The target is a collagen-like triple helix repeat-containing protein from Brevibacillus.

Target sequence: GPTGPTGDTGPTGPTGDTGPTGPAGVFSPSYGFFELSKTMLISSNEAIPFDITGPSHGGISQSDATTIRVTQGGDYSICFLVTVNPIRALQPDYIEVGLTINNKEIPGFKTSTVTANTDSTGTIQISREAIVTIPSNSTLQLRNLLNNAFTINSSSVSGVIIKIIKLN

Starting minibinder sequence: GLSKKELKKKAEKFVKELKKKVKYDPKKITDKSPEFKEIKKEVEKFADKYAKKAGVDENELIADLIHMVLN

This is the structural model for those sequences.
């Protein structure tokens, strides 16, 4: 037989001893997904509440109706989508929604749209995605950033979602 | 309690009367305007009084009424 007592043997089976015994092999996931499944009025400068907690792990949780807590500092990919019905009589003809971290707006992490002549469907979806650095033990809110109330439209599916994924 | 059809009729009557009571300039009204604040206050009172009786969500009723008034 081809057996030689090779005790070889040879299994240098890639003992994988190469370098990355470090943190690269020990990744603890951190993520969260939250929704608003109710139609409701959101006045100017109000935070949007979330009534459904989806999958969440690794220090991401909801600490009250409008606040998401992030305990681990790091770089996060965050995406939100908001389905709104503008209130047609109200001025200005403009809606803006954005993320705040520790009650401060994140430059560039907001999205807006013109609502002038809402003769179309009356329902608008707006979204934004970005990578942001979040300090340890931070709070996050999604807020109506302008002097114009709108209603969230959750008639078919949740009108607001936010997804948060730690990258490092 | 109230049926949903009874609620709808009450809501339509309420909206009609509120539109007569509170006038606004659609080119200038914002959610900070006294007219909007009055409308919101009256809508919230209506929803507080009838939403539970009709088995409907109070926030949803408020949203629907706001759109009916400021449509």
């Amino acid at each position: 037989g081809p057996t030689g007592p090779t005790g070889d043997t040879g299994p240098t089976g890639p003992t994988g001893d190469t370098g990355p015994t470090g943190p690269a092999g020990v990744f603890s996931p951190s993520y969260g997904f939250f929704e608003l499944s109710k139609t409701m009025l959101i006045s100017s400068n109000e935070a949007i509440p979330f009534d459904i907690t989806g999958p969440s792990h690794g220090g991401i949780s909801q600490s009250d109706a409008t606040t998401i807590r992030v305990t681990q500092g790091g770089d996060y990919s965050i995406c939100f989508l908001v389905t709104v019905n503008p209130i047609r009589a109200l001025q200005p003809d403009y809606i803006e929604v954005g993320l705040t971290i520790n009650n401060k707006e994140i430059p560039g992490f907001k999205t807006s749209t013109v609502t002038a002549n809402t003769d179309s469907t009356g329902t608008i979806q707006i979204s934004r995605e970005a990578i942001v650095t979040i300090p340890s033990n931070s709070t996050l809110q999604l807020r109506n950033l302008l002097n114009n109330a709108f209603t969230i439209n959750s008639s078919s599916v949740s009108g607001v979602i936010i997804k948060i994924i730690k990258l490092n | 309690g109230l049926s949903k059809k009874e609620l709808k009729k009450k809501a339509e009557k309420f909206v009609k009367e509120l539109k007569k009571k509170v006038k606004y300039d659609p080119k200038k009204i914002t959610d900070k305007s006294p007219e909007f604040k009055e409308i919101k206050k009256e809508v919230e009172k209506f929803a507080d009084k009838y939403a539970k009786k009709a088995g409907v969500d109070e926030n949803e009723l408020i949203a629907d009424l706001i759109h009916m008034v400021l449509n």

All structures here are computed, and every statement about binding is a prediction drawn from a modeled interface, not a measurement.

What happens when the binder takes K27Y, D31E and K40Q together? Computed binding goes down sharply, and no reliable complex emerges. In the starting design, loop residue Asp31 hydrogen-bonds to the target's Ser44 and Ala149 backbone, Lys40 in helix 2 rests against the target's Leu41, and Lys27 only grazes its Gln91. A longer glutamate may overshoot Asp31's partners, but any of the substitutions could be responsible. None enters the parent sequence, the best design so far.

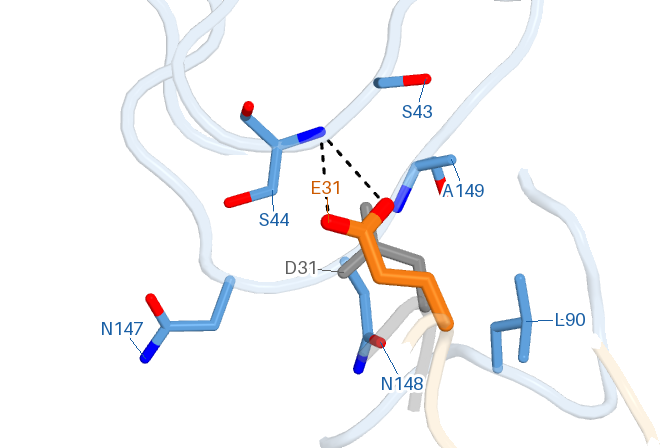
D31E near the target's Ser44, Asn148 and Ala149, with the old side chain gray, the new one orange and target residues blue. In every panel, a dashed line is a polar contact in that particular model; the text follows the consensus of the predictions, so the two can differ.

How does F36M, in the binder's helix 2, fare alone? It is predicted to destabilize the complex severely, leaving the binder's placement uncertain. Phe36 lies against Leu90 in a short target helix. Methionine is also hydrophobic, so the ring's broad, rigid shape probably matters.

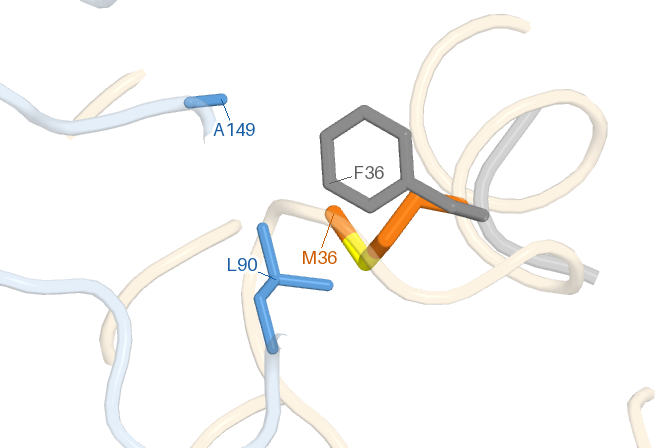
F36M overlaid on the earlier pose, with the target's Leu90 and Ala149.

What about combining D31S, K32N and N59S? Computed binding drops steeply, with no dependable docking. In the parent sequence, Asp31 and Lys32 both hydrogen-bond to the target's Ser44, while Asn59 in helix 3 touches its Met40. The shorter replacements may fail to reach these partners, though their effects cannot be separated.

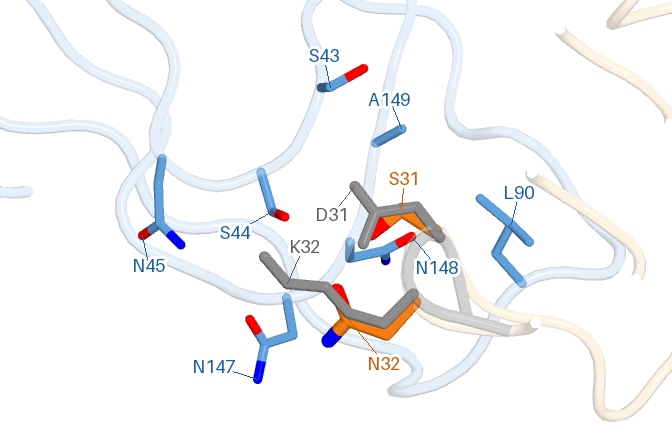
D31S and K32N overlaid on the earlier pose, near the target's Ser44, Asn147 and Asn148.

What does P26E do in the loop before the binder's helix 2? This substitution is predicted to stabilize the complex, and it joins the parent sequence. Proline and glutamate alike only brush the target's Ala89 and Gln91, so contacts do not explain the gain. Removing proline's backbone constraint, or placing a charge at the interface edge, might help.

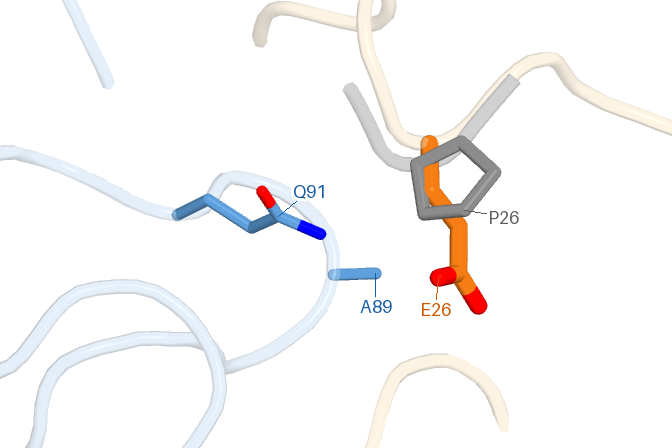
P26E beside the target's Ala89 and Gln91.

How does the binder's helix 3 respond to H67W? Computed binding goes down. His67 fits against the target's Asn85, Ile87 and Thr151 and hydrogen-bonds to Thr151, whereas tryptophan merely skims Asn85 and Pro86. Although some contacts form elsewhere, the binder's Ala63 loses Thr151 and its Ile66 loses Ile87. The larger ring seems to fit poorly, so histidine stays.

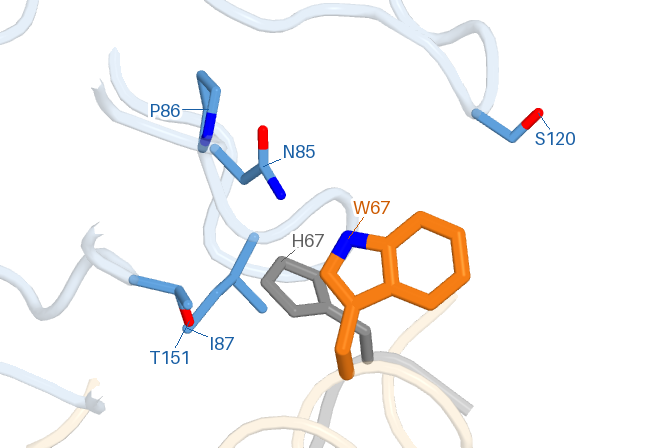
H67W among the target's Asn85, Pro86, Ile87 and Thr151.

What follows from E26M, D31F and N59T in one variant? The predicted complex is greatly destabilized and has no trustworthy arrangement. The binder's Glu26 is peripheral and its Asn59 touches the target's Met40. Phenylalanine cannot make Asp31's side-chain hydrogen bonds to the target's Ser44 and Ala149, which makes it a plausible but unproven culprit.

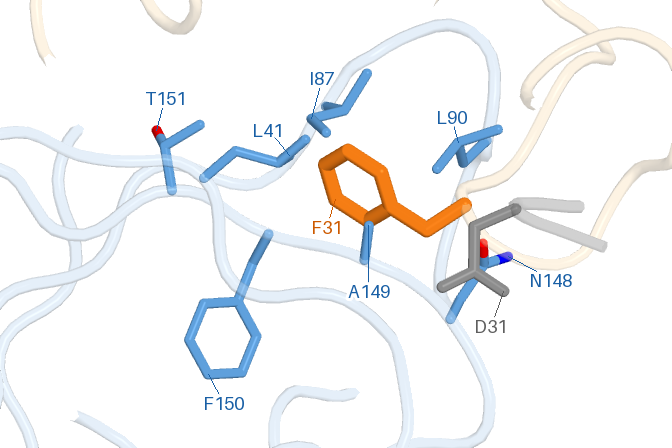
D31F overlaid on the earlier pose, near the target's Leu90, Asn148 and Ala149.

Near the binder's C-terminus, what is the effect of L70A? Computed binding is essentially unchanged, and the parent sequence keeps leucine. Alanine gives up Leu70's packing against the target's Ile87 and Ala89 but preserves the backbone hydrogen bond to Ala89. Elsewhere, the binder's Phe36 gains contact with Ile87, perhaps compensating, while its Asp31 loses the bond to the target's Ala149. The backbone may matter more here than the side chain.

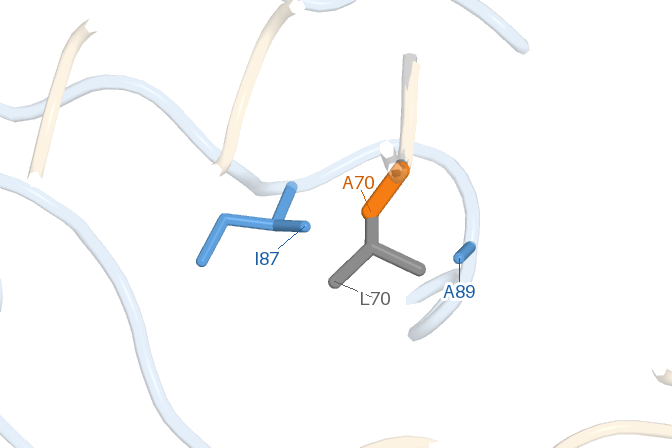
L70A next to the target's Ile87 and Ala89.

And I66G, one turn earlier in helix 3? Computed binding falls a long way, and the model cannot place the binder with confidence. Ile66 makes hydrophobic contact with the target's Ile87. Glycine removes that surface and also favors helices poorly, so both packing and fold may suffer.

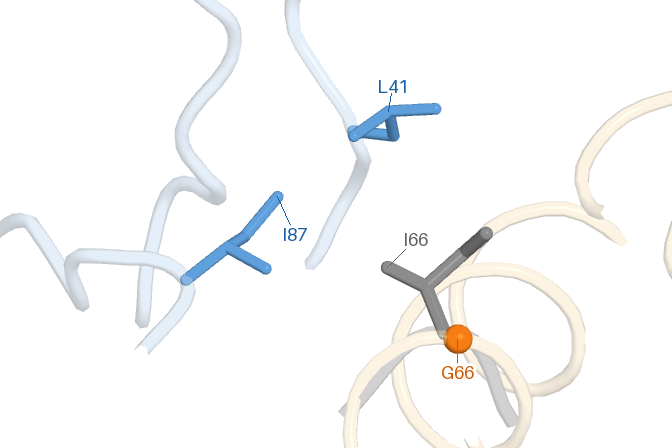
I66G overlaid on the earlier pose, with the target's Leu41 and Ile87.

What does K40T alone do in the binder's helix 2? It is predicted to destabilize the complex and is not kept. Lys40 lies along Leu41 on a target strand, which threonine scarcely reaches. Contacts shift elsewhere too, with the binder's Asp57 losing its packing against the target's Lys38. Lysine's long aliphatic stem probably covers the leucine better.

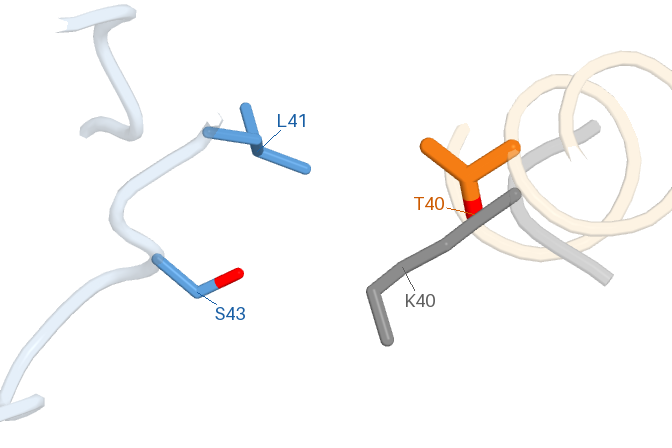
K40T near the target's Leu41 and Ser43.

How do I29M, D31Y and N71Y perform together? Computed binding goes down heavily, without a credible bound structure. In the parent sequence, Ile29 contacts the target's Leu90, Asp31 bonds to its Ser44 and Ala149, and the terminal Asn71 hydrogen-bonds to its Arg88 backbone. Bulky tyrosines may disrupt those polar contacts, but no substitution can be blamed individually.

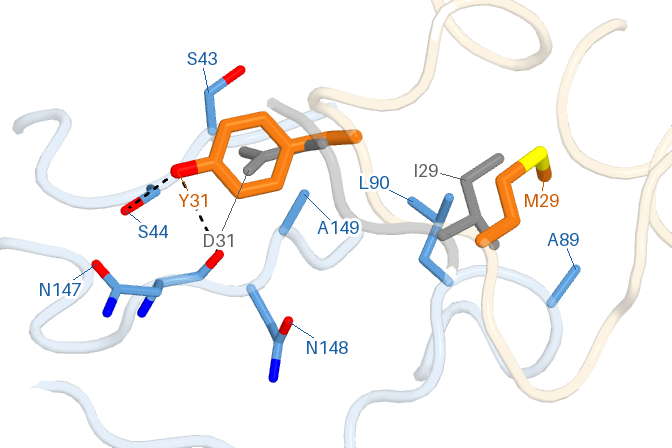
D31Y and I29M near the target's Ser44, Leu90, Asn148 and Ala149.

What comes of A63Q, in the middle of the binder's helix 3? The substitution is predicted to destabilize the complex drastically, and the binding mode becomes uncertain. Ala63 nestles against the target's Thr39, Met40 and Thr151. Its methyl group lets the helix approach closely, and glutamine probably has no room.

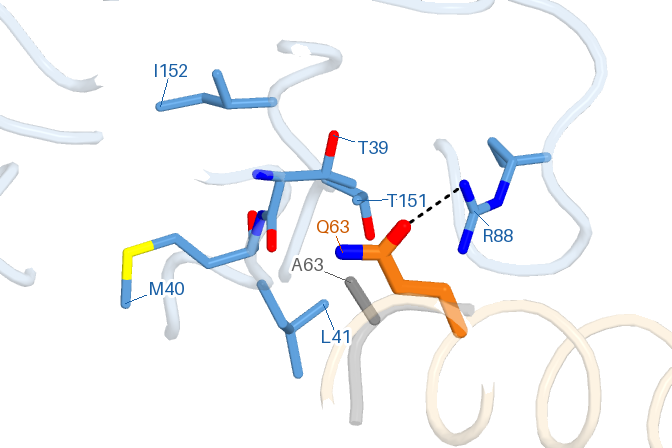
A63Q among the target's Thr39, Met40 and Thr151.

Back in the binder's loop, how does I29F fare? Computed binding goes up, and Phe29 enters the parent sequence. In the preceding design, Ile29 contacts only the target's Leu90, while phenylalanine spans both Ala89 and Leu90. The broader ring likely covers more of this nonpolar patch.

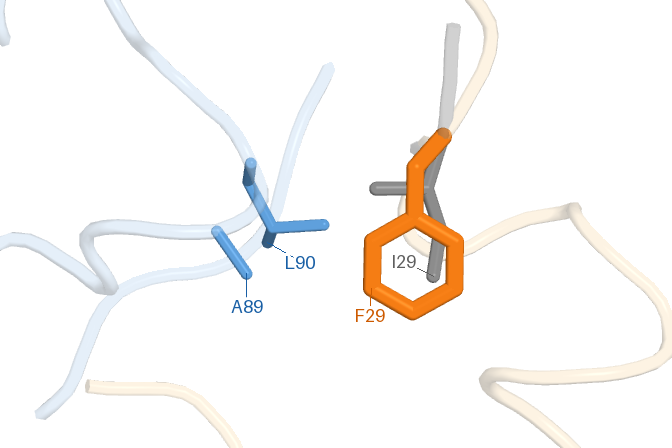
I29F beside the target's Ala89 and Leu90.

What if L2I, K32R and N59S are made at once? Together they are predicted to stabilize the complex, and all are carried forward. Binder position 2 has no consistent target contact with either residue. Lys32 hydrogen-bonds to the target's Ser44 and Asn147, whereas arginine concentrates on Asn147, lying against it and bonding to both backbone and side chain. Ser59 keeps the contact with the target's Met40 and adds a hydrogen bond to its Thr39 backbone. These new bonds may explain the gain, but credit cannot be divided. N59S also appeared in an earlier, poor variant, so it is at least tolerated with different partners.

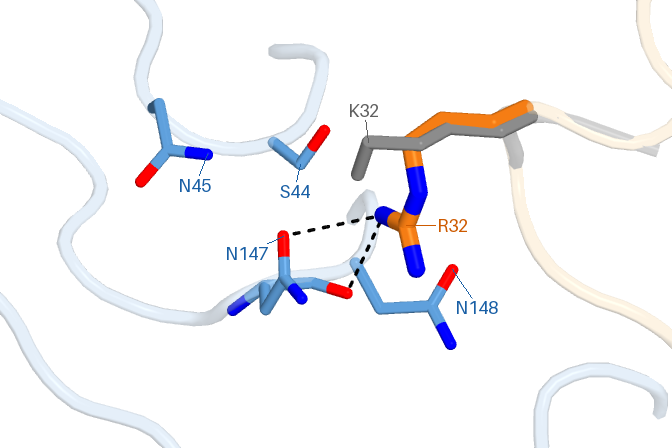
K32R near the target's Ser44, Asn147 and Asn148.

What is the result of F29I, D31E and R32K? Computed binding plunges, and no convincing complex forms. The binder gives up Phe29's ring at the target's Ala89 and Leu90, Arg32 at its Asn147, and Asp31 at its Ser44. Since Ile29 and Lys32 both occur in earlier well-docked designs, suspicion falls on Glu31, although it is never tested alone.

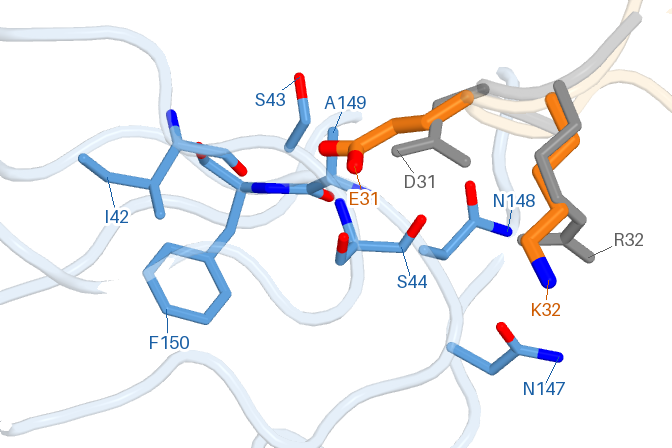
D31E and R32K overlaid on the earlier pose, near the target's Ser44, Asn147 and Ala149.

How about T30A, in the same binder loop? The predicted destabilization is large, with the binder's position left unresolved. Thr30 has only glancing contact with the target's Leu90 and Asn148, which does not account for such a loss. Its hydroxyl or branched shape may hold the loop so that its neighbors meet the target.

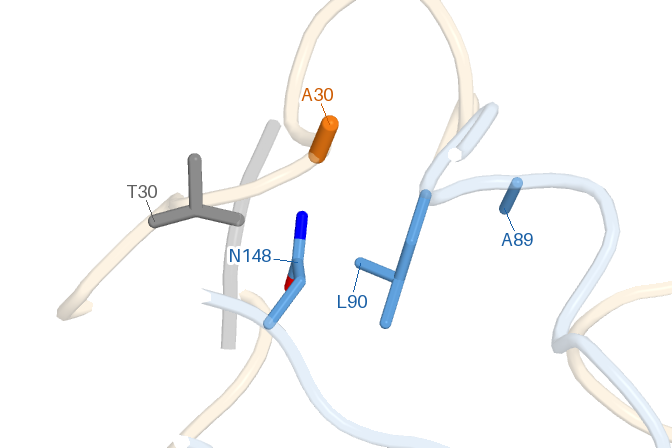
T30A overlaid on the earlier pose, with the target's Ala89, Leu90 and Asn148.

What happens with K40R in the binder's helix 2? Computed binding goes down, so lysine remains. Arginine preserves the contact with the target's Leu41 and adds a hydrogen bond to its Ser43 and a salt bridge to its Glu46, while the binder's Glu60 stops packing against the target's Lys38. The contacts do not readily explain the decline. Exposed polar bonds may repay little of the cost of shedding water.

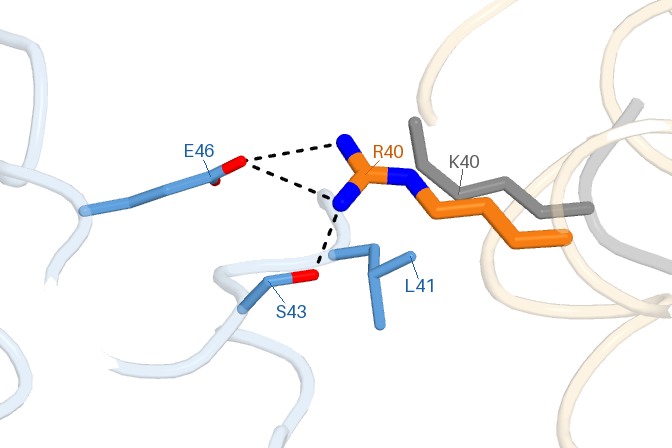
K40R with the target's Leu41, Ser43 and Glu46.

What does E26L do in the binder's loop? It is predicted to destabilize the complex and is left out. Leucine, like glutamate, just grazes the target's Ala89 and Gln91. Farther away, the binder's Leu70 loses its backbone hydrogen bond to Ala89, and its Glu60 loses packing against the target's Lys38. Since glutamate outperforms both proline and leucine, this edge position may prefer a polar residue.

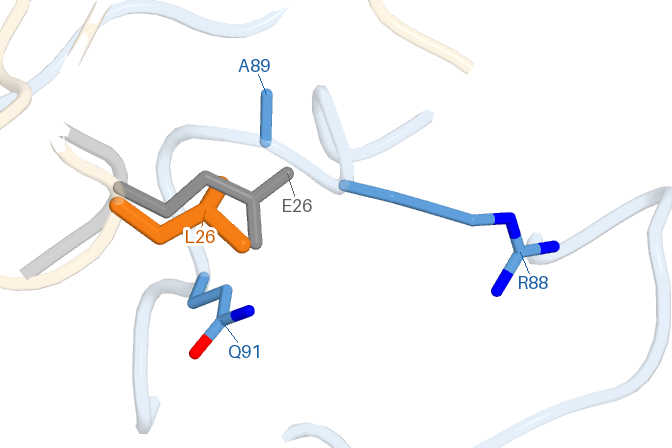
E26L near the target's Arg88, Ala89 and Gln91.

The best design overall carries L2I, P26E, I29F, K32R and N59S. Its modeled interface is confident, and its computed binding is far better than that of the starting design.

Final sequence: GISKKELKKKAEKFVKELKKKVKYDEKKFTDRSPEFKEIKKEVEKFADKYAKKAGVDESELIADLIHMVLN

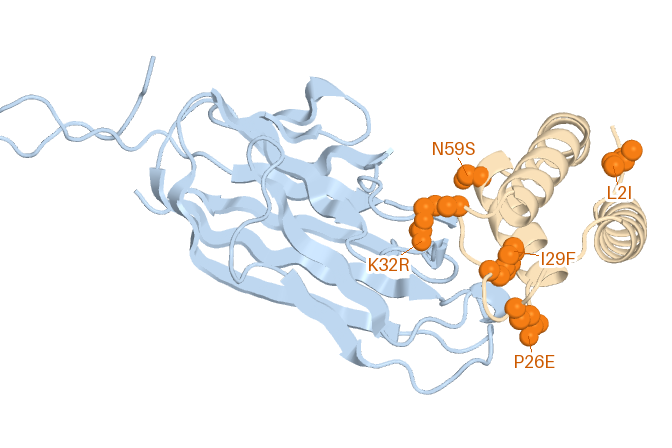
The final complex, with the target pale blue, the binder pale orange and side chains that differ from the start as orange spheres.

The predictions favor a binder that covers the target's Ile87, Ala89 and Leu90 with well-shaped hydrophobic residues: phenylalanines at 29 and 36 and isoleucine at 66. Binder position 70 accepts leucine or alanine, both keeping the backbone bond to Ala89. Against the target's Thr39, Met40 and Thr151, helix 3 does best with a small Ala63 and a compact, hydrogen-bonding His67. The binder's Lys40 suits the target's Leu41 better than threonine or arginine does.

At the target's polar loops around Ser44 and Asn147 to Ala149, the favored binder has Asp31, with Thr30 beside it. Every variant replacing Asp31 fares very poorly, though always alongside other substitutions. Arg32 and Ser59 are supported only as part of a group, while Glu26 is favored on its own. The predictions argue against bulk at binder positions 63 and 67, trimming 30 or 66, exchanging the ring at 36 for methionine, and assuming that extra polar contacts will strengthen the complex.